The target is a bacterial O-succinylbenzoate--CoA ligase, an enzyme of menaquinone biosynthesis, and the sequence used may represent only one domain. The site lies mainly near the C-terminus, where a strand runs into a proline-rich loop and a short helical turn. The binder is a nanobody (VHH). All structures and binding effects described here are computational predictions, not measurements.

Target sequence: MATTGDMGYIDEDRYLYLVDRSSSLIITGGVNIYPQEIENELAVHEDIADVAIVGRAHDDLGKIPVAFVMLSDGVSEEGMAEQLTQWLGERIAKFKIPREFHFIDELPRTPTGKLVKRHLPDLEPVTG

Starting nanobody: EVQLVESGGGLVQAGGSLRLSCVASGITIERKLLAWYRQPPGNERDWVATIFDDLTNYADSVKGRFTVSRDNAKNTLYLQMNSLEPEDTATYYCWDYGNRIWGQGTLVTVSS

Backbone model:
């Protein structure tokens, strides 16, 4: 009977989906940055398997964009932050480029593939 | 086979503290995205905290009172719960996002 697996599975999916309803808009120095724009650009990069853009609190700018990146199998993270910065520099405005890249083995997604950003680790504010 | 085993639950007075443990086997917890959830009696599971390396995040209801941590050498995830309130009464579960595996849970009861 699939009922037991359905109950636990379905409840978890609905629960994660419902709590991940907050806006992901990042405002950096008064400029709107939409994480989806950056995510869409990075998603076509052959070395990236998955990506999520979030805001990190910043004393002067309000928030800055930072990336959690899951690399493709066999890809080294050495030098990758600089490489992705240059790659994005040809594709989006410099101000929107993530200030940090955190390479992570998995992102918090529901079974249906929806990212639950609020479950990503929070980053301490950048001071001065 | 990946398994997560929670322990450390029990009965505690309001204002008290408990430390929960989640021992992992079949995976190495280093660099894994892991979480604590809780299920109050008769309710759905609520997210409590997430950890990746030394980075953490907390539900608003527990921020400042709960601390998630890990010991890679013991392959164990911890939840330190301080200033407990009756509303913290729940079965606490650890969760592995990558393998989509729950532990069996450990019951915490906070009496007023």
């Amino acid at each position: 009977m699939a009922t037991t697996g359905d109950m636990g599975y379905i409840d978890e999916d609905r629960y994660l989906y419902l709590v991940d309803r907050s806006s992901s808009l990042i405002i950096t120095g008064g400029v709107n940055i939409y994480p989806q724009e950056i995510e869409n650009e990075l998603a076509v990069h052959e070395d990236i398997a998955d990506v999520a853009i979030v805001g990190r609190a910043h004393d002067d700018l309000g928030k800055i964009p930072v990336a959690f990146v899951m690399l493709s199998d066999g890809v080294s993270e050495e030098g990758m932050a600089e490489q992705l910065t240059q790659w994005l520099g040809e594709r989006i405005a410099k101000f929107k480029i993530p200030r940090e890249f955190h390479f992570i083995d998995e992102l918090p997604r529901t079974p249906t593939g929806k990212l639950v950003k609020r479950h990503l680790p929070d980053l301490e504010p950048v001071t001065g | 086979e990946v398994q997560l085993v929670e322990s450390g639950g029990g009965l505690v007075q309001a204002g008290g503290s408990l430390r929960l443990s989640c021992v992992a086997s079949g995976i190495t917890i280093e660099r894994k995205l892991l979480a604590w959830y809780r299920q109050p009696p008769g309710n759905e599971r609520d997210w409590v905290a997430t950890i990746f390396d030394d980075l953490t995040n907390y539900a608003d209801s527990v921020k400042g009172r709960f601390t998630v941590s890990r010991d890679n050498a013991k392959n164990t995830l911890y939840l330190q719960m301080n200033s407990l309130e009756p509303e913290d009464t729940a079965t606490y579960y650890c969760w592995d996002y990558g393998n989509r595996i729950w532990g069996q849970g450990t019951l915490v009861t906070v009496s007023s």

Residues are numbered sequentially along each chain, not by an antibody scheme. Each trial modifies the incumbent, the best design so far, and is compared with it.

## Trial 1: D53R+T56P

D53R+T56P in the binder, when compared with the starting design, produces tighter predicted binding. In CDR2, Asp53 has no stable partner, whereas Arg53 forms a salt bridge with target Glu77. Pro56 keeps the backbone hydrogen bond that Thr56 makes to target Asp122 and may stiffen the loop. Elsewhere, binder Lys32 gains a salt bridge to target Glu106, and binder Leu33 loses contact with target Pro121. The charge reversal plausibly suits this acidic surface, but the two changes cannot be credited separately. Both are carried forward.

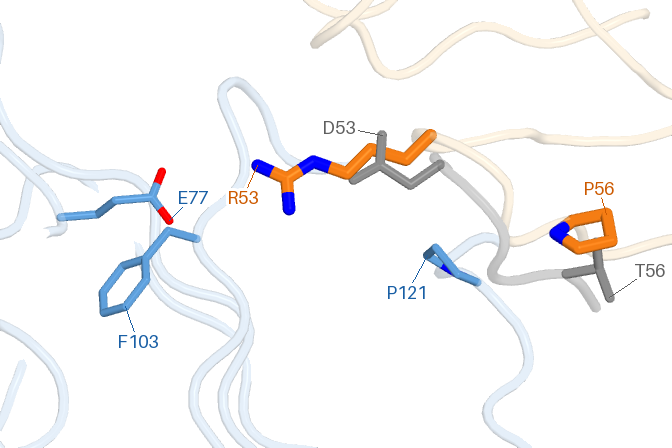
D53R+T56P near target Glu77, Phe103 and Pro121, with old side chains in gray, new ones in orange and target residues in blue. Throughout, dashed lines are the polar contacts of just the one model drawn; the text counts only contacts that most of the models share.

## Trial 2: G98H

As far as binding the target goes, G98H is predicted to be strongly detrimental. Gly98 in CDR3 only grazes target Glu106, and with histidine there the complex cannot be modelled reliably. The position may lack room for a side chain or need the backbone freedom of glycine. The change is discarded.

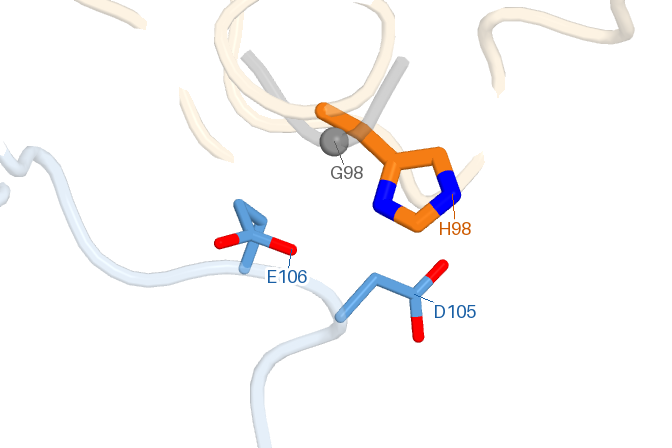
G98H beside target Asp105 and Glu106.

## Trial 3: I29L

The modelled interaction between the target and the I29L variant benefits. Neither isoleucine nor leucine at this CDR1 position makes a lasting contact with the target. Nearby binder Arg31, however, gains a backbone-to-backbone hydrogen bond with target Asp105, which suggests an indirect effect through the shape of the loop. Leu29 joins the incumbent.

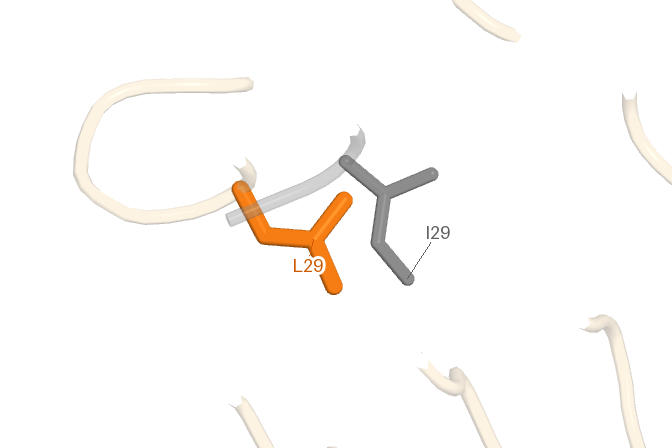
I29L, with no target residue near enough to be drawn.

## Trial 4: R100K

The likely effect of R100K is that binding gets much weaker. Arg100 in CDR3 brushes target Pro111, while lysine finds no regular partner. The binder's Arg31 hydrogen bond to target Asp105 and Lys32 salt bridge to target Glu106 also disappear. Positive charge alone is evidently insufficient, although so slight a direct contact does not explain the size of the loss. Arg100 stays.

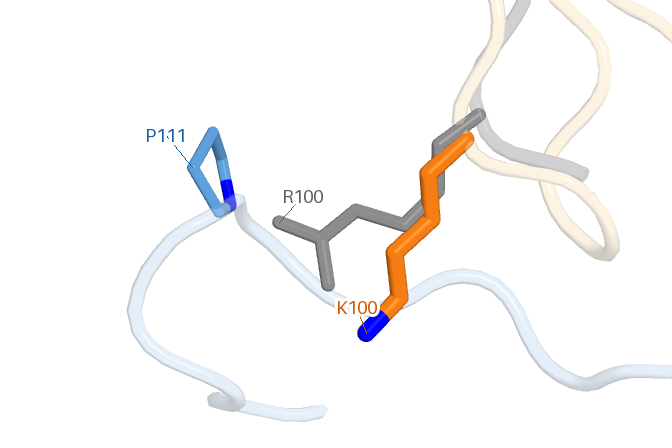
R100K beside target Pro111.

## Trial 5: F52Y+P56A

The F52Y+P56A combination is predicted to hurt binding severely. Phe52 in CDR2 rests against target Ile104 and Pro121. Tyrosine keeps these contacts and adds a hydrogen bond to the backbone of target Phe103, while Ala56 preserves the backbone bond to target Asp122. CDR1, however, loses its links from Arg31, Lys32 and Leu33 to target Asp105, Glu106 and Ile104, respectively. The new hydrogen bond apparently fails to compensate, and neither change is kept.

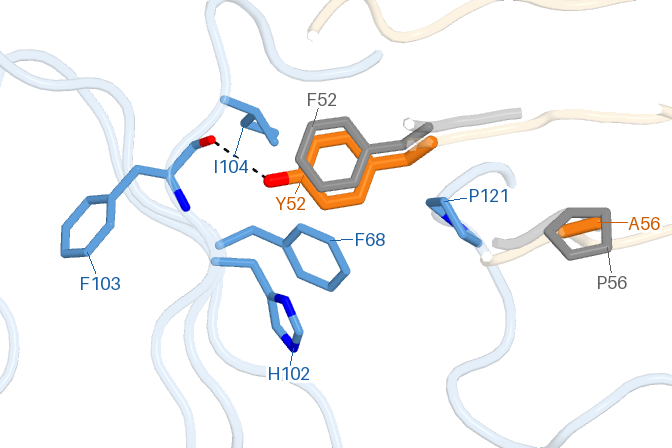
F52Y+P56A with target Phe68, His102, Phe103, Ile104 and Pro121.

## Trial 6: L33Y

Swap in L33Y and the nanobody ends up a much weaker predicted binder. Leu33 in CDR1 nestles among target Ile104, Glu106 and Pro108, and its backbone hydrogen-bonds to Glu106. The tyrosine variant has no dependable docked structure, possibly because an aromatic ring is too bulky for this central position. Leucine is retained.

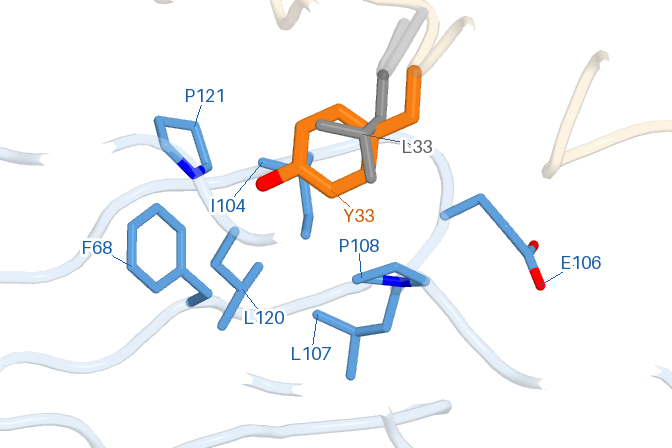
L33Y amid target Ile104, Glu106, Leu107, Pro108, Leu120 and Pro121.

## Trial 7: R53E

Relative to the incumbent, R53E produces far looser predicted binding. The salt bridge from binder Arg53 to target Glu77 is lost, and glutamate makes no lasting contact in its place. Binder Lys32 also loses its salt bridge to target Glu106. A negative charge facing Glu77 is probably unfavorable, and the change is dropped.

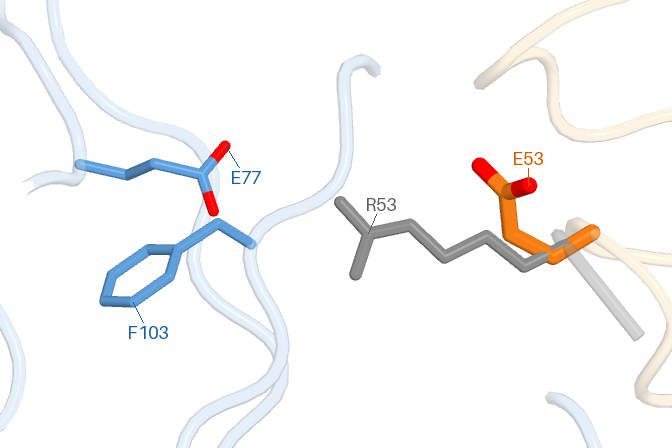
R53E near target Glu77 and Phe103.

## Trial 8: R53D

For binding to the target, R53D is computed to be highly detrimental. Restoring the original aspartate removes the salt bridge to target Glu77. Binder Lys32 switches from target Glu106 to Asp105, and binder Leu33 loses both its hydrogen bond and its packing with Glu106. Because Pro56 is still present, this reversal shows that Arg53 matters in its own right, probably through charge complementarity. Arg53 stays.

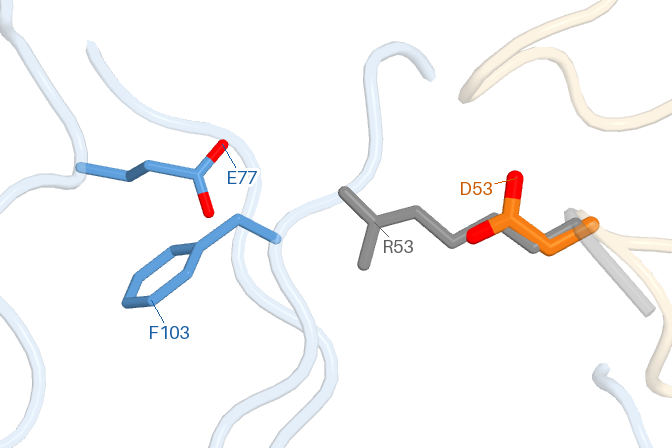
R53D near target Glu77 and Phe103.

## Trial 9: F52P

The predicted interaction between the target and the F52P variant suffers greatly. Proline removes the aromatic ring that lies against target Ile104 and Pro121, and no trustworthy binding geometry emerges. Lost nonpolar contact and a distorted CDR2 backbone are both possible causes. The incumbent stands.

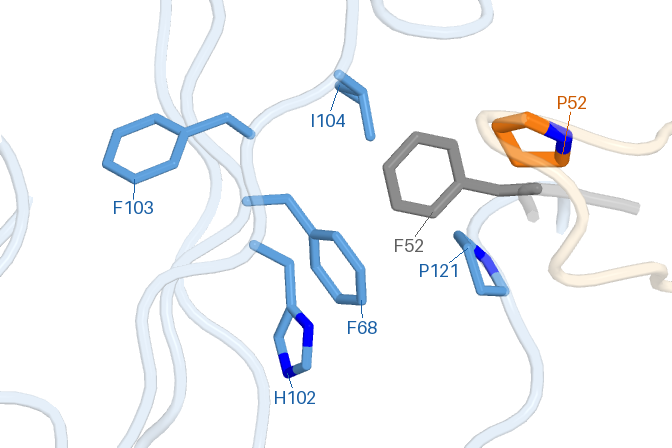
F52P with target Phe68, His102, Phe103, Ile104 and Pro121.

## Trial 10: L33F

The expected effect of L33F is that binding gets far weaker. Phenylalanine keeps the contacts of leucine and also reaches target His119, Leu120 and Pro121. At the same time, binder Phe52 loses Pro121, and binder Arg31 loses its backbone bond to target Asp105. The larger ring seems to displace its neighbors. Since tyrosine also fares badly here, bulk is a likelier problem than polarity, and Leu33 remains.

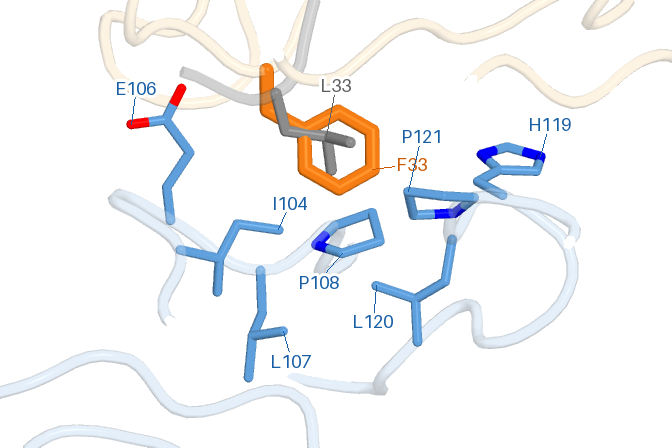
L33F amid target Ile104, Glu106, Pro108, His119, Leu120 and Pro121.

## Trial 11: N57S

The N57S change hurts predicted binding badly. Asn57 in CDR2 hydrogen-bonds to the backbone of target Arg118 and Leu120 and lies against Pro121 and Asp122. Serine bonds to the backbone of His119 and Leu120 instead and no longer touches Asp122. Binder framework residue Trp47 gains contact with target Arg118, but binder Arg31 comes away from target Asp105. The longer amide of asparagine probably spans this turn better than a hydroxyl does, and it is kept.

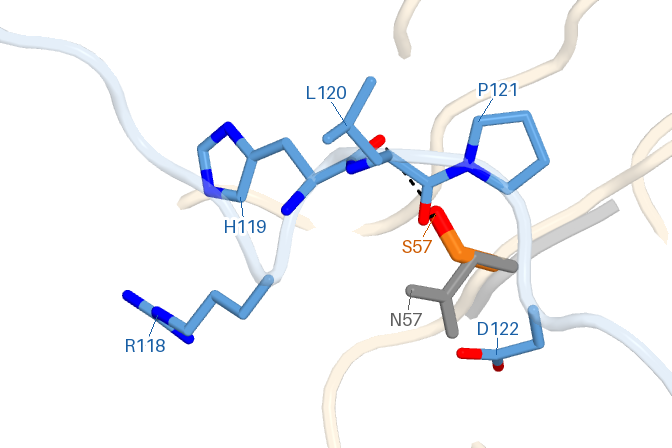
N57S beside the target segment from Arg118 to Asp122.

## Trial 12: F52Y

With F52Y swapped in alone, the nanobody ends up a far weaker binder in the model. Tyrosine still touches target Ile104 but gives up Pro121. Binder Arg31 loses its backbone bond to target Asp105, and binder Leu33 loses Ile104. Tyrosine is thus harmful even without the P56A of trial 5, perhaps because accommodating its hydroxyl shifts the packing on a largely nonpolar patch. The change is rejected.

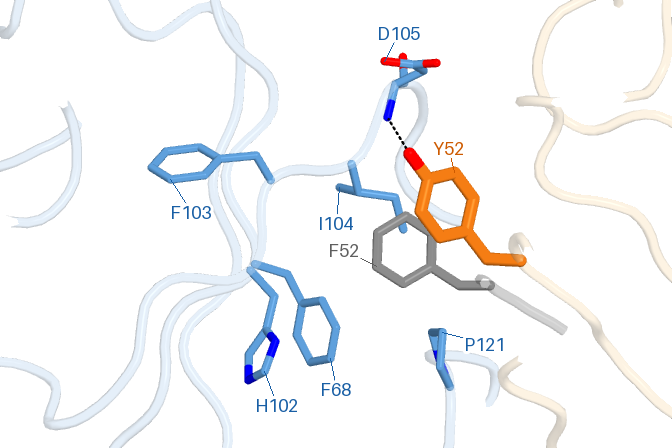
F52Y with target Phe68, His102, Phe103, Ile104, Asp105 and Pro121.

## Trial 13: F52W

Compared with the incumbent, F52W produces tighter predicted binding. Tryptophan keeps target Ile104 and Pro121 and extends to Phe68 and His102, so its broader ring probably covers the patch more completely. Binder Arg31 loses its contacts with target Asp105, and binder Leu33 loses target Ile104. These links also vanish in several weaker variants, but they are evidently not essential. Trp52 is carried forward.

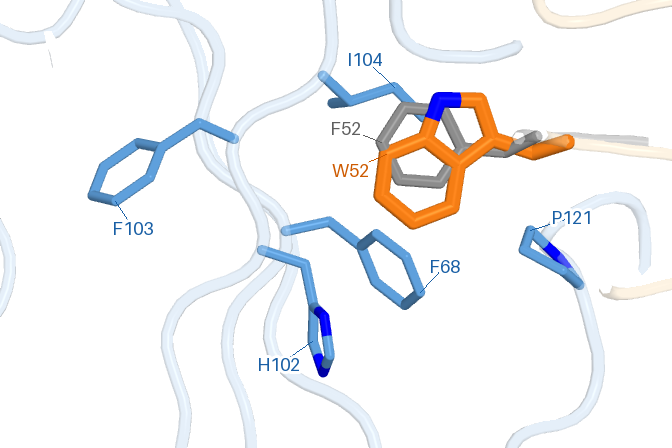
F52W with target Phe68, His102, Phe103, Ile104 and Pro121.

## Trial 14: K32A+Y97L

Where binding is concerned, K32A+Y97L is predicted to be very detrimental. In the incumbent, Lys32 in CDR1 makes only marginal contact with target Glu106, while Tyr97 in CDR3 lies on target Pro108 and hydrogen-bonds to His119. The variant cannot be placed on the target with confidence. It removes a favorable charge and a hydrogen-bonding ring together, so either could be responsible. Neither change is adopted.

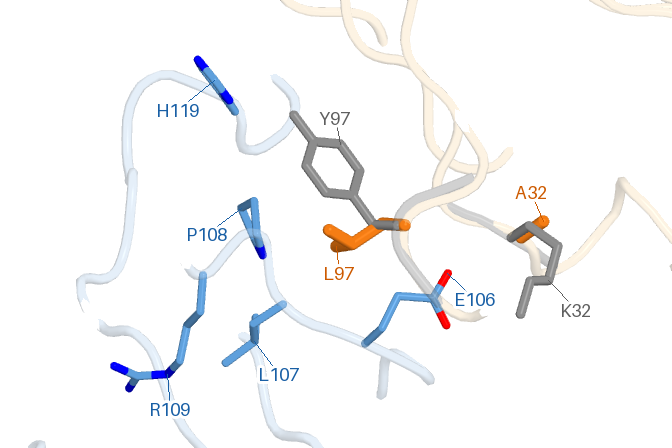
K32A+Y97L laid onto the incumbent's pose, with target Glu106, Pro108, Arg109 and His119.

## Trial 15: L55P+G98R

The computed interaction between the target and the L55P+G98R variant suffers heavily. Leu55 in CDR2 normally leans on target Pro121, and Gly98 in CDR3 skims target Glu106, but the variant yields no reliable complex. Consecutive prolines may distort CDR2, or arginine may fit position 98 as poorly as histidine appears to. Both changes are discarded.

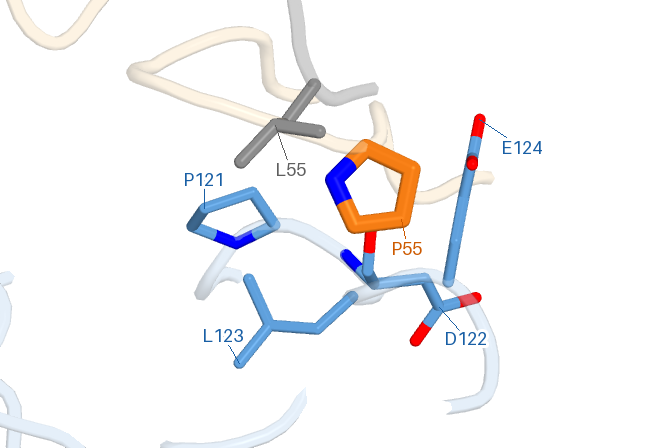
L55P laid onto the incumbent's pose, beside target Pro121, Asp122, Leu123 and Glu124.

## Trial 16: L33I

The likely effect of L33I is that binding gets neither stronger nor weaker. Isoleucine keeps the backbone hydrogen bond to target Glu106 and the packing with Glu106 and Pro108, and adds Ile104. Binder Arg31 now touches target Asp105, and binder Arg53 hydrogen-bonds to the backbone of target Phe103. These additions bring no clear gain, and the position appears to accept either aliphatic residue of this size. The incumbent keeps Leu33.

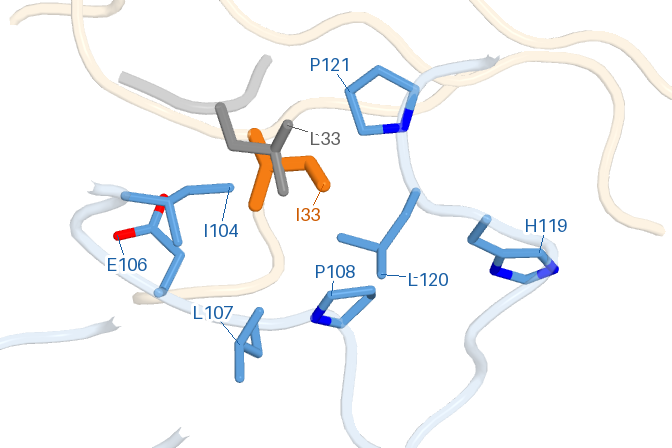
L33I amid target Ile104, Glu106, Pro108, His119, Leu120 and Pro121.

## Trial 17: W52Y+R100D

The W52Y+R100D combination is expected to hurt binding greatly. Tyr52 keeps target Ile104 and Pro121 and both touches Phe103 and hydrogen-bonds to its backbone, but it gives up Phe68 and His102. Asp100 lacks the glancing contacts of arginine with target Arg109 and Pro111. Binder Arg31 and Leu33 regain target Asp105 and Ile104, respectively, without rescuing the design. Tyrosine at 52 and loss of Arg100 are each unfavorable in earlier trials, so both may contribute, and neither is kept.

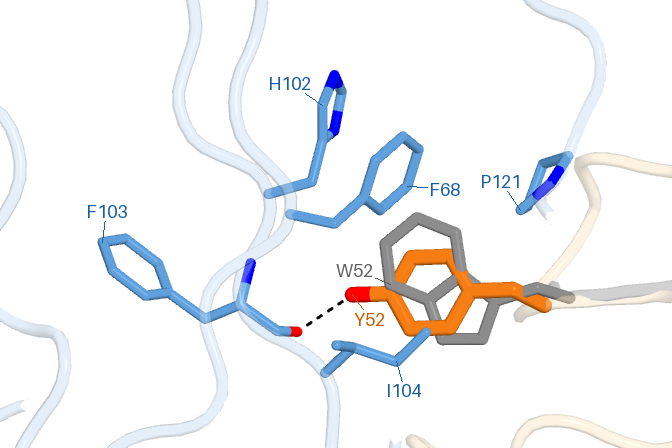
W52Y with target Phe68, His102, Phe103, Ile104 and Pro121.

## The final design

The best design is that of trial 13, carrying I29L+F52W+D53R+T56P. Its interface is modelled with confidence, and its predicted binding is far stronger than that of the starting nanobody.

Final nanobody: EVQLVESGGGLVQAGGSLRLSCVASGITLERKLLAWYRQPPGNERDWVATIWRDLPNYADSVKGRFTVSRDNAKNTLYLQMNSLEPEDTATYYCWDYGNRIWGQGTLVTVSS

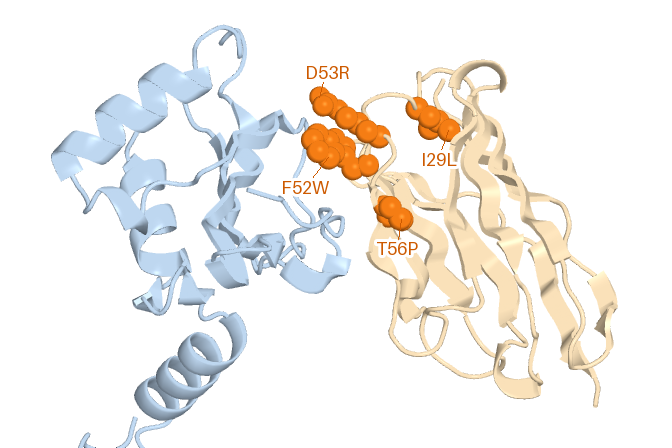
The final complex, with the target in pale blue, the binder in pale orange and the side chains that differ from the start as orange spheres.

## What this target wants from a binder

The predictions favor a large, hydrophobic aromatic at binder position 52, preferably tryptophan, covering target Phe68, His102, Ile104 and Pro121. Position 33 suits leucine or isoleucine against target Glu106 and Pro108, and position 57 suits asparagine bonded to the backbone of target Arg118 and Leu120. Binder Trp47, Thr50 and Tyr97 gather around target His119, while Leu55 and Pro56 meet target Pro121 and Asp122, although none of these is tested alone. Arg53, Arg100 and Leu29 are also favored, though none is among the final model's main contacts.

The predictions disfavor aromatic rings at 33, tyrosine or proline at 52, acidic residues at 53, serine at 57, lysine at 100 and histidine, or possibly any large side chain, at 98. Extra contacts alone do not ensure better predicted binding, which seems to depend more on a side chain fitting its own patch of the target.